A surface that mixes both kinds of charge with exposed hydrocarbon sets a binder a difficult chemical problem. Charged groups give up water when they are buried and need polar partners in return, while nonpolar groups need a close fit. The site studied here, on a SixA phosphatase family protein from Ignavibacterium sp., had arginines, lysines and aspartates interspersed with aromatic and aliphatic side chains. The binder was a nanobody of 115 residues. All structures and binding effects described here were computed predictions, not measurements.

The target sequence was: MRQLILVRHAKSSWDNPELNDFYRPLNKRGKRDAPFMANLLAEKNVIPELILASPAVRTKLTAIEFARKFGIAESEIIWNDKLYLASSAKLLKFIVDVDQKFKSIMLVGHNPGLTDLQNFLCNEEIDNIPTCGIVCMRTQKDWKSITAKDFELDFFEYPKKYFKKS

The starting nanobody was: QVQLQESGGGLVQAGGSLRLSCAASGSLASIDSVTWYRQAPGKQREWVATMERGGSKEYASSVEGRFTLSRDNAKNTVYLQMNSLKPEDTAVYYCNLWRPDERYWGQGTQVTVSS

Residues are numbered sequentially along each chain, without an antibody numbering scheme. In the starting model, the binder's CDR3 loop laid Trp98 against target Asn111, Pro112, Thr115 and Asn128, and its Asp101 formed salt bridges with target Arg29 and Lys160. From CDR1, Asp32 paired with target Arg8, while CDR2 covered target Trp14, Leu85 and Pro112. Framework residues took part too, with Tyr37 and Trp105 hydrogen bonding to target Asp116 and Asp127, respectively. Each mutant was made from the best design so far and compared with it.

The first mutant, R99G in CDR3, scored above the starting design and was carried forward. Binder Arg99 had only grazed target Arg8 and Asn128, whereas Gly99 made a backbone hydrogen bond to Arg8. Binder Ser56 also gained a hydrogen bond to target Tyr84. Removing a bulky cation near another cation probably let the main chain settle against the target.

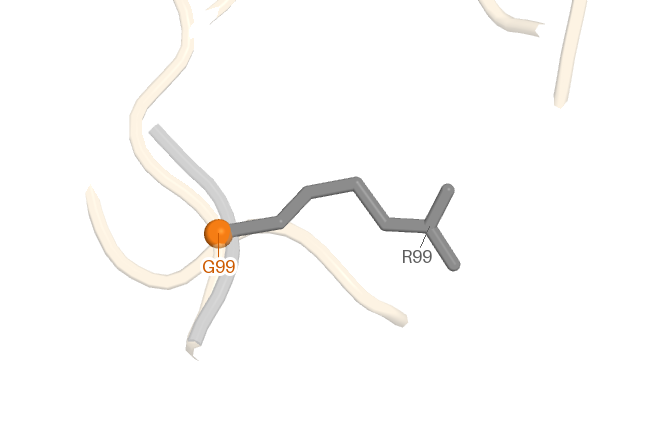
R99G is shown with no target residue near enough to draw; in the close-ups, old side chains are gray, new ones orange and target residues blue. These views use one predicted model apiece and draw its polar contacts as dashes; only those that persist from model to model count as bonds in the text.

With K57I in CDR2, the predicted effect was neutral, and Lys57 stayed. Neither lysine nor isoleucine held a lasting contact with the target, so exchanging charge for hydrocarbon here apparently mattered little.

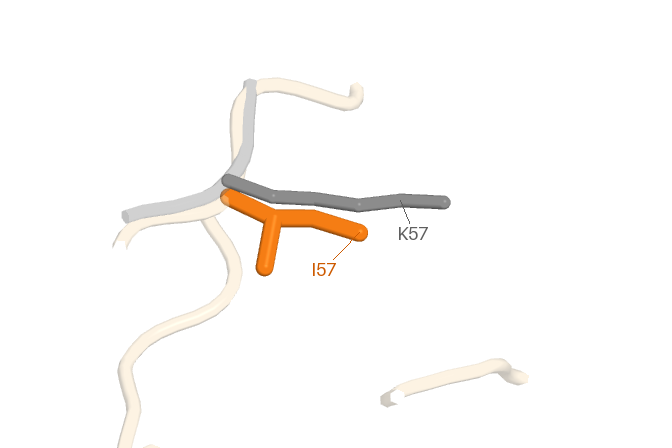
K57I is shown with no target residue near enough to draw.

G54D, also in CDR2, scored far below the best design so far. Binder Gly54 had lightly touched target Trp14 and Asp21, and the mutant could not be placed reliably on the target. A carboxylate beside Asp21 might have been repelled, and any side chain might have crowded a turn built around glycine.

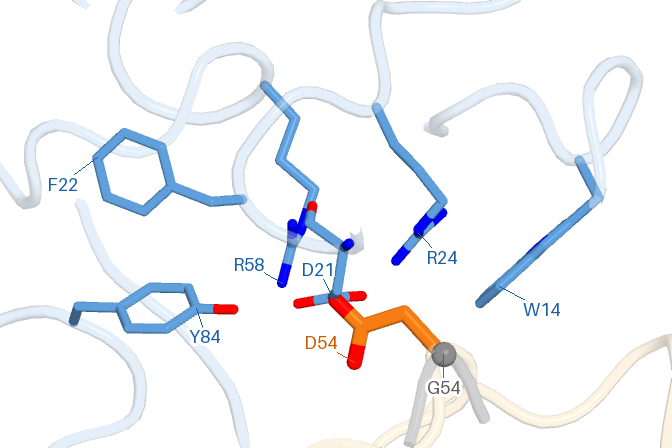
G54D is overlaid on the earlier pose, with target Trp14, Asp21, Phe22, Arg24, Arg58 and Tyr84.

For R103N in CDR3, the predicted effect was negative. Binder Arg103 had lain along target Asp127 and Asn128, hydrogen bonding to the backbone of Asp127. The mutant bound in a different modelled pose, with Asn103 bonding to the backbone of target Pro17 and Leu19. Asparagine was plausibly too short to preserve the original contact.

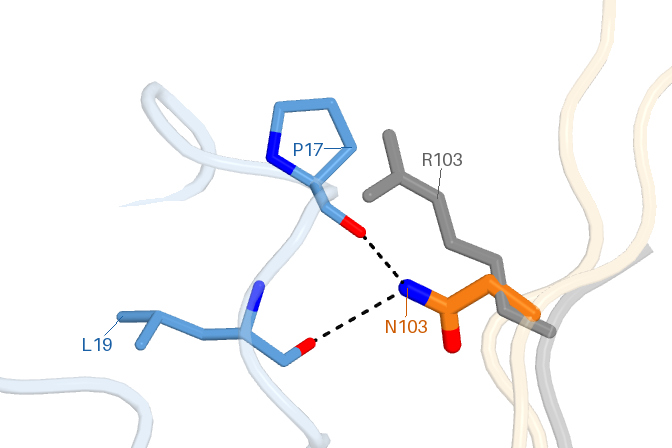
R103N is shown with the old binder overlaid on the new pose, near target Pro17 and Leu19.

The CDR3 change P100L had a strongly negative predicted effect. Binder Pro100 had rested against target Lys11 and shared a main-chain hydrogen bond with Thr131; with leucine, no dependable binding arrangement emerged. Proline restricts backbone rotation, so it may have held the loop in the shape that this bond required.

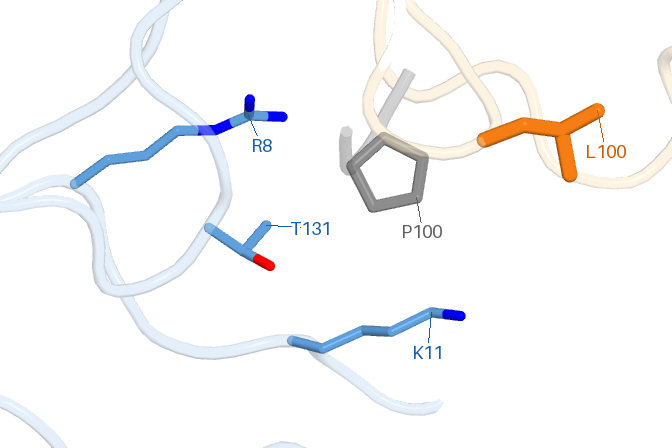
P100L is overlaid on the earlier pose, with target Arg8, Lys11 and Thr131.

R103K scored far below the best design so far. The pose shifted again, and binder Lys103 left target Asp127 and Asn128 to touch Pro17 and hydrogen bond to the backbone of Pro17 and Leu19. Positive charge alone therefore seemed insufficient. Arginine's flat guanidinium group offers a broad face and several hydrogen bond donors, which lysine's amine cannot reproduce.

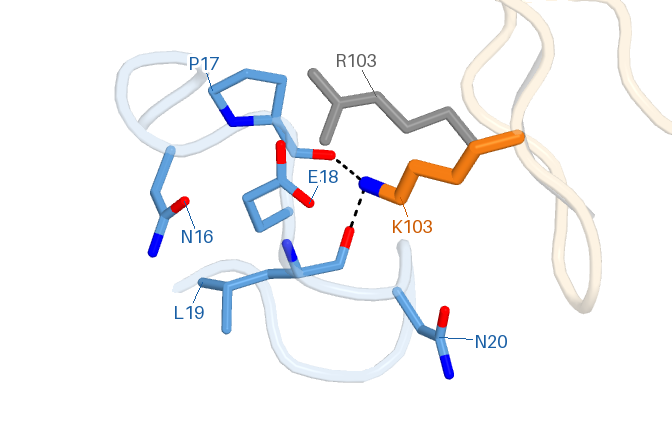
R103K is shown with the old binder overlaid on the new pose, near target Asn16, Pro17, Glu18, Leu19 and Asn20.

The CDR2 double mutant R53V/G54N scored about level with the best design so far and was not kept. Binder Arg53 had leaned on target Trp14. Val53 touched Trp14, Asp21 and Leu85, and Asn54 also reached the latter two. Binder Glu52 no longer sat close to the like charge of target Asp21, but binder Trp47 lost its contact with target Ser87, and binder Ser56 its bond to target Tyr84. Gains and losses may have cancelled.

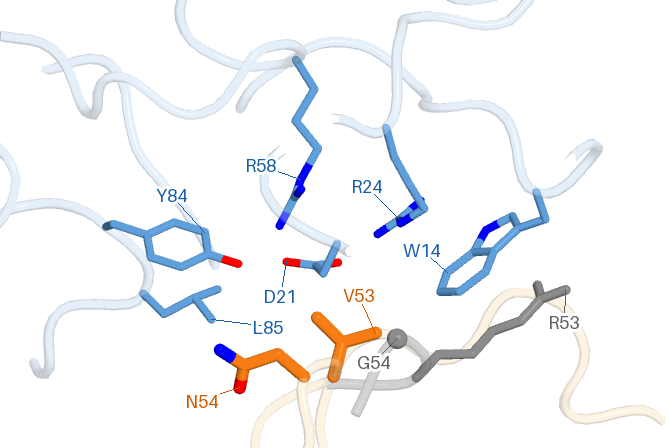
R53V/G54N is shown with target Trp14, Asp21, Arg24, Arg58, Tyr84 and Leu85.

E52K/G99K, spanning CDR2 and CDR3, had a strongly negative predicted effect. Binder Glu52 had touched target Leu85 near Asp21, and binder Gly99 had bonded to target Arg8, but the mutant yielded no trustworthy pose. Lys99 restored a long cation near Arg8, which might have hurt, although the starting design had bound in the model with arginine there. The two changes could not be judged separately.

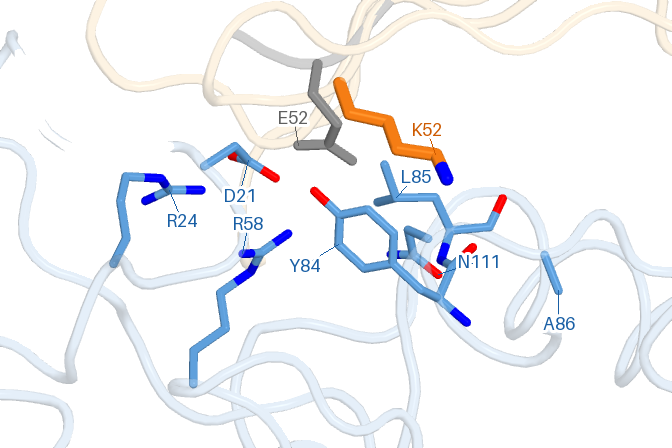
E52K is overlaid on the earlier pose, with target Asp21, Arg24, Arg58, Tyr84, Leu85, Ala86 and Asn111.

On its own, G54N scored below the best design so far. Binder Asn54 pressed against target Asp21, and the hydrogen bond from binder Ser56 to target Tyr84 disappeared. Since even a neutral side chain was costly, charge was probably only part of aspartate's problem here. The level result for R53V/G54N suggested that a neighboring valine could offset the cost of asparagine.

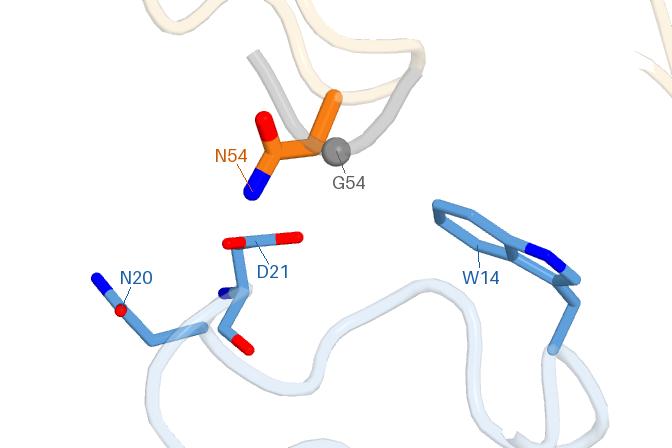
G54N is shown with target Trp14, Asn20 and Asp21.

The predicted effect of R53G/R103E was strongly negative, and no reliable complex was obtained. The changes removed the binder side chain that met target Trp14 and put a carboxylate where arginine had met target Asp127. Repulsion there was plausible, and other replacements of Arg103 had already scored lower, but the share due to Gly53 remained unknown.

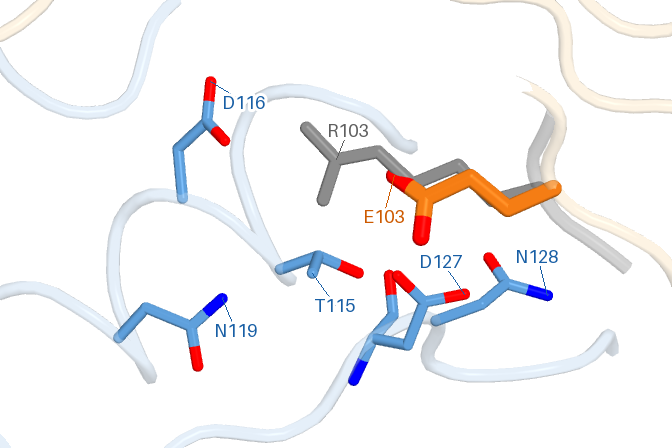
R103E is overlaid on the earlier pose, with target Thr115, Asp116, Asn119, Asp127 and Asn128.

T35K, at the end of CDR1, scored far below the best design so far. Binder Thr35 had sat against target Pro112, and the lysine mutant found no convincing pose. A long, charged side chain probably had neither room nor a partner beside that nonpolar ring.

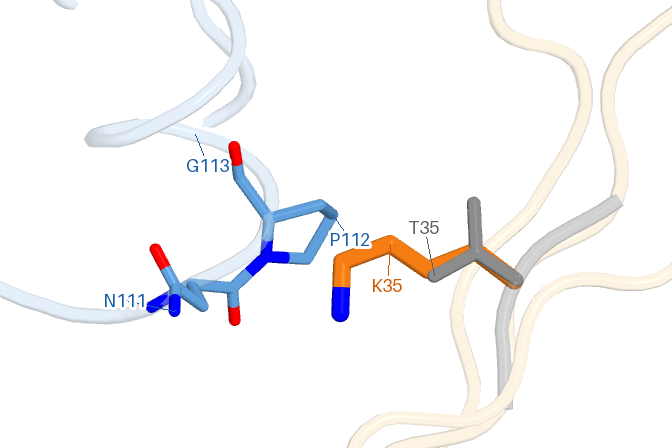
T35K is overlaid on the earlier pose, with target Asn111, Pro112 and Gly113.

For the CDR1 pair L28V/A29S, the predicted effect was positive, and this mutant became the best design so far. Neither position made a persistent target contact before or after, but nearby binder Asp32 gained a hydrogen bond to target Trp14. An adjustment of the loop could have been responsible, though the contacts did not show how, or which change mattered.

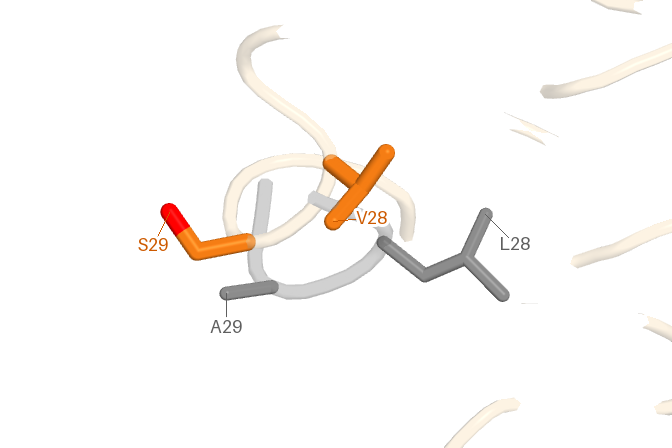
L28V/A29S is shown with no target residue near enough to draw.

E102D in CDR3 made essentially no predicted difference, so Glu102 was retained. Both acids merely brushed target Asn128, and shortening such a peripheral side chain apparently cost little.

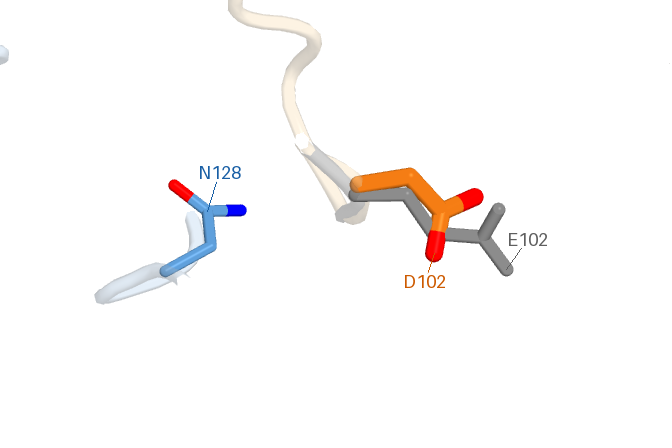
E102D is shown with target Asn128.

D32W/P100Y scored far below the best design so far, with no credible pose. Binder Asp32 had supplied a salt bridge to target Arg8 and a hydrogen bond to Trp14, while binder Pro100 had met target Lys11 and Thr131. Large aromatic rings removed both the charge and the loop constraint. Either loss could have been responsible, as could crowding.

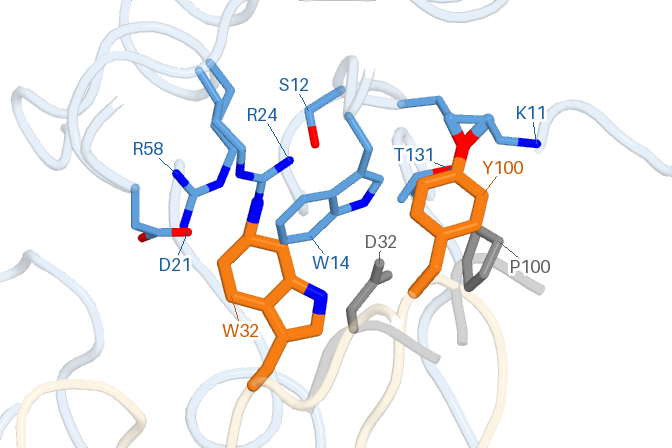
D32W/P100Y is shown with target Lys11, Ser12, Trp14, Asp21, Arg24, Arg58 and Thr131.

With R103F, the predicted effect was strongly negative, and the binder's placement became uncertain. Phenylalanine offered a flat face but could not donate arginine's side-chain hydrogen bond to the backbone of target Asp127. Together with the other replacements, this suggested that the position needed length, shape and hydrogen bonding in combination.

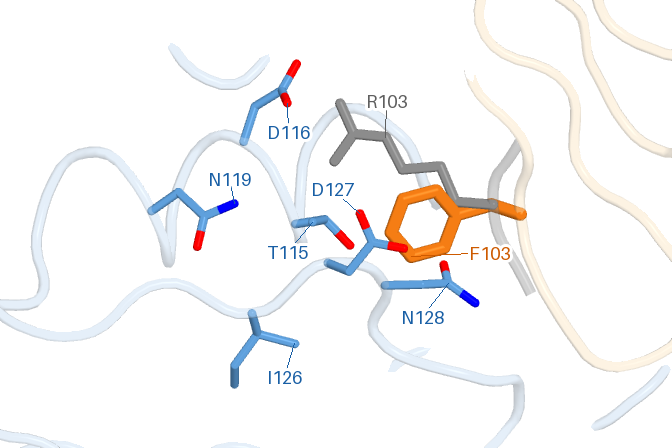
R103F is overlaid on the earlier pose, with target Thr115, Asp116, Asn119, Ile126, Asp127 and Asn128.

S56T in CDR2 scored about the same as the best design so far and was set aside. By this stage, binder Ser56 only skimmed target Tyr84 and Leu85. Threonine, with its extra methyl group, made firmer contact with Leu85, but binder Thr50 lost contact with target Pro112, perhaps an even trade.

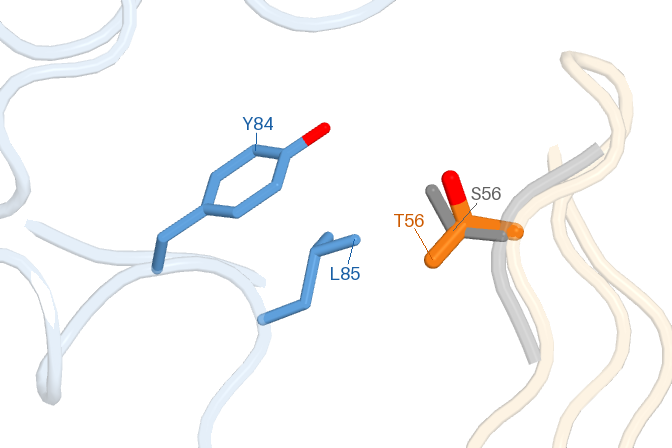
S56T is shown with target Tyr84 and Leu85.

The CDR2 mutant E52F scored above the best design so far and replaced it. Binder Glu52 had touched target Leu85, whereas Phe52 lay against both Leu85 and Pro112. Elsewhere, binder Thr35 regained contact with target Pro112, and binder Glu58 formed a salt bridge with target Lys90. An aromatic ring probably suited this nonpolar patch better than a carboxylate, which is costly to strip of water.

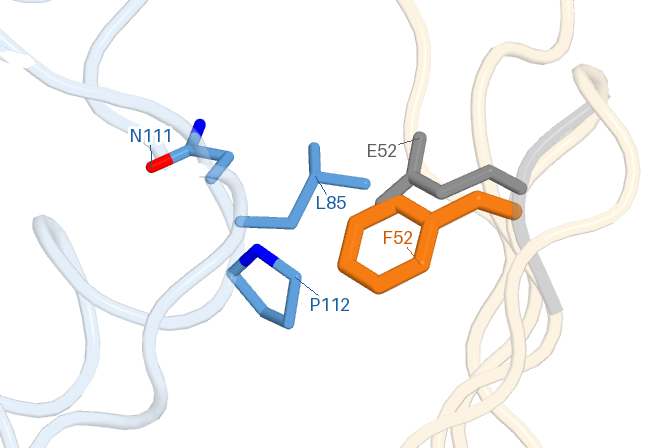
E52F is shown with target Leu85, Asn111 and Pro112.

The best design overall therefore combined R99G, L28V/A29S and E52F. It scored far above the starting nanobody, and its interface was predicted with confidence.

Its sequence was: QVQLQESGGGLVQAGGSLRLSCAASGSVSSIDSVTWYRQAPGKQREWVATMFRGGSKEYASSVEGRFTLSRDNAKNTVYLQMNSLKPEDTAVYYCNLWGPDERYWGQGTQVTVSS

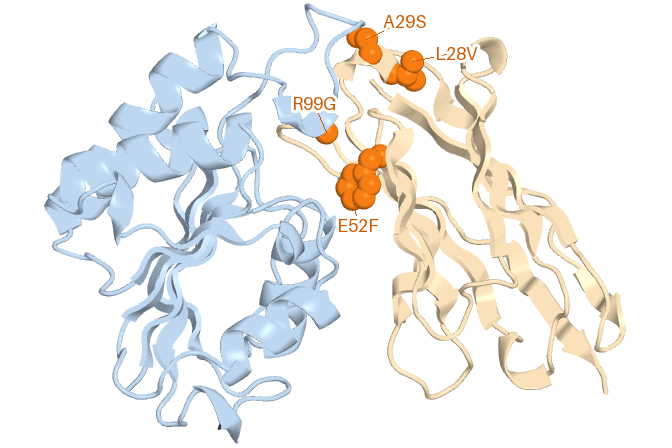
The whole final complex is shown with the target in pale blue, the binder in pale orange and the side chains that differ from the start as orange spheres.

The predictions favored a binder that covered target Leu85 and Pro112 with uncharged side chains: aromatic Phe52 and Trp98, supported by small Thr35 and Thr50. In CDR3, they favored Gly99 and Pro100, whose backbones bonded to target Arg8 and Thr131, and specifically arginine at binder position 103, against target Asp127 and Asn128. The final model also paired binder Asp32 with target Arg8, binder Asp101 with target Arg29 and Lys160, and binder Glu58 with target Lys90, while binder Tyr37 and Trp105 donated hydrogen bonds to target aspartates. Those pairings, like the role of Trp98, were seen in the models but never tested by single changes.

Binder positions 56, 57 and 102 tolerated the changes tried. The predictions argued against lysine at binder position 35, an acid or an uncompensated asparagine in place of Gly54, a bulky replacement for Pro100, and every substitute tried for Arg103, even one that kept its charge.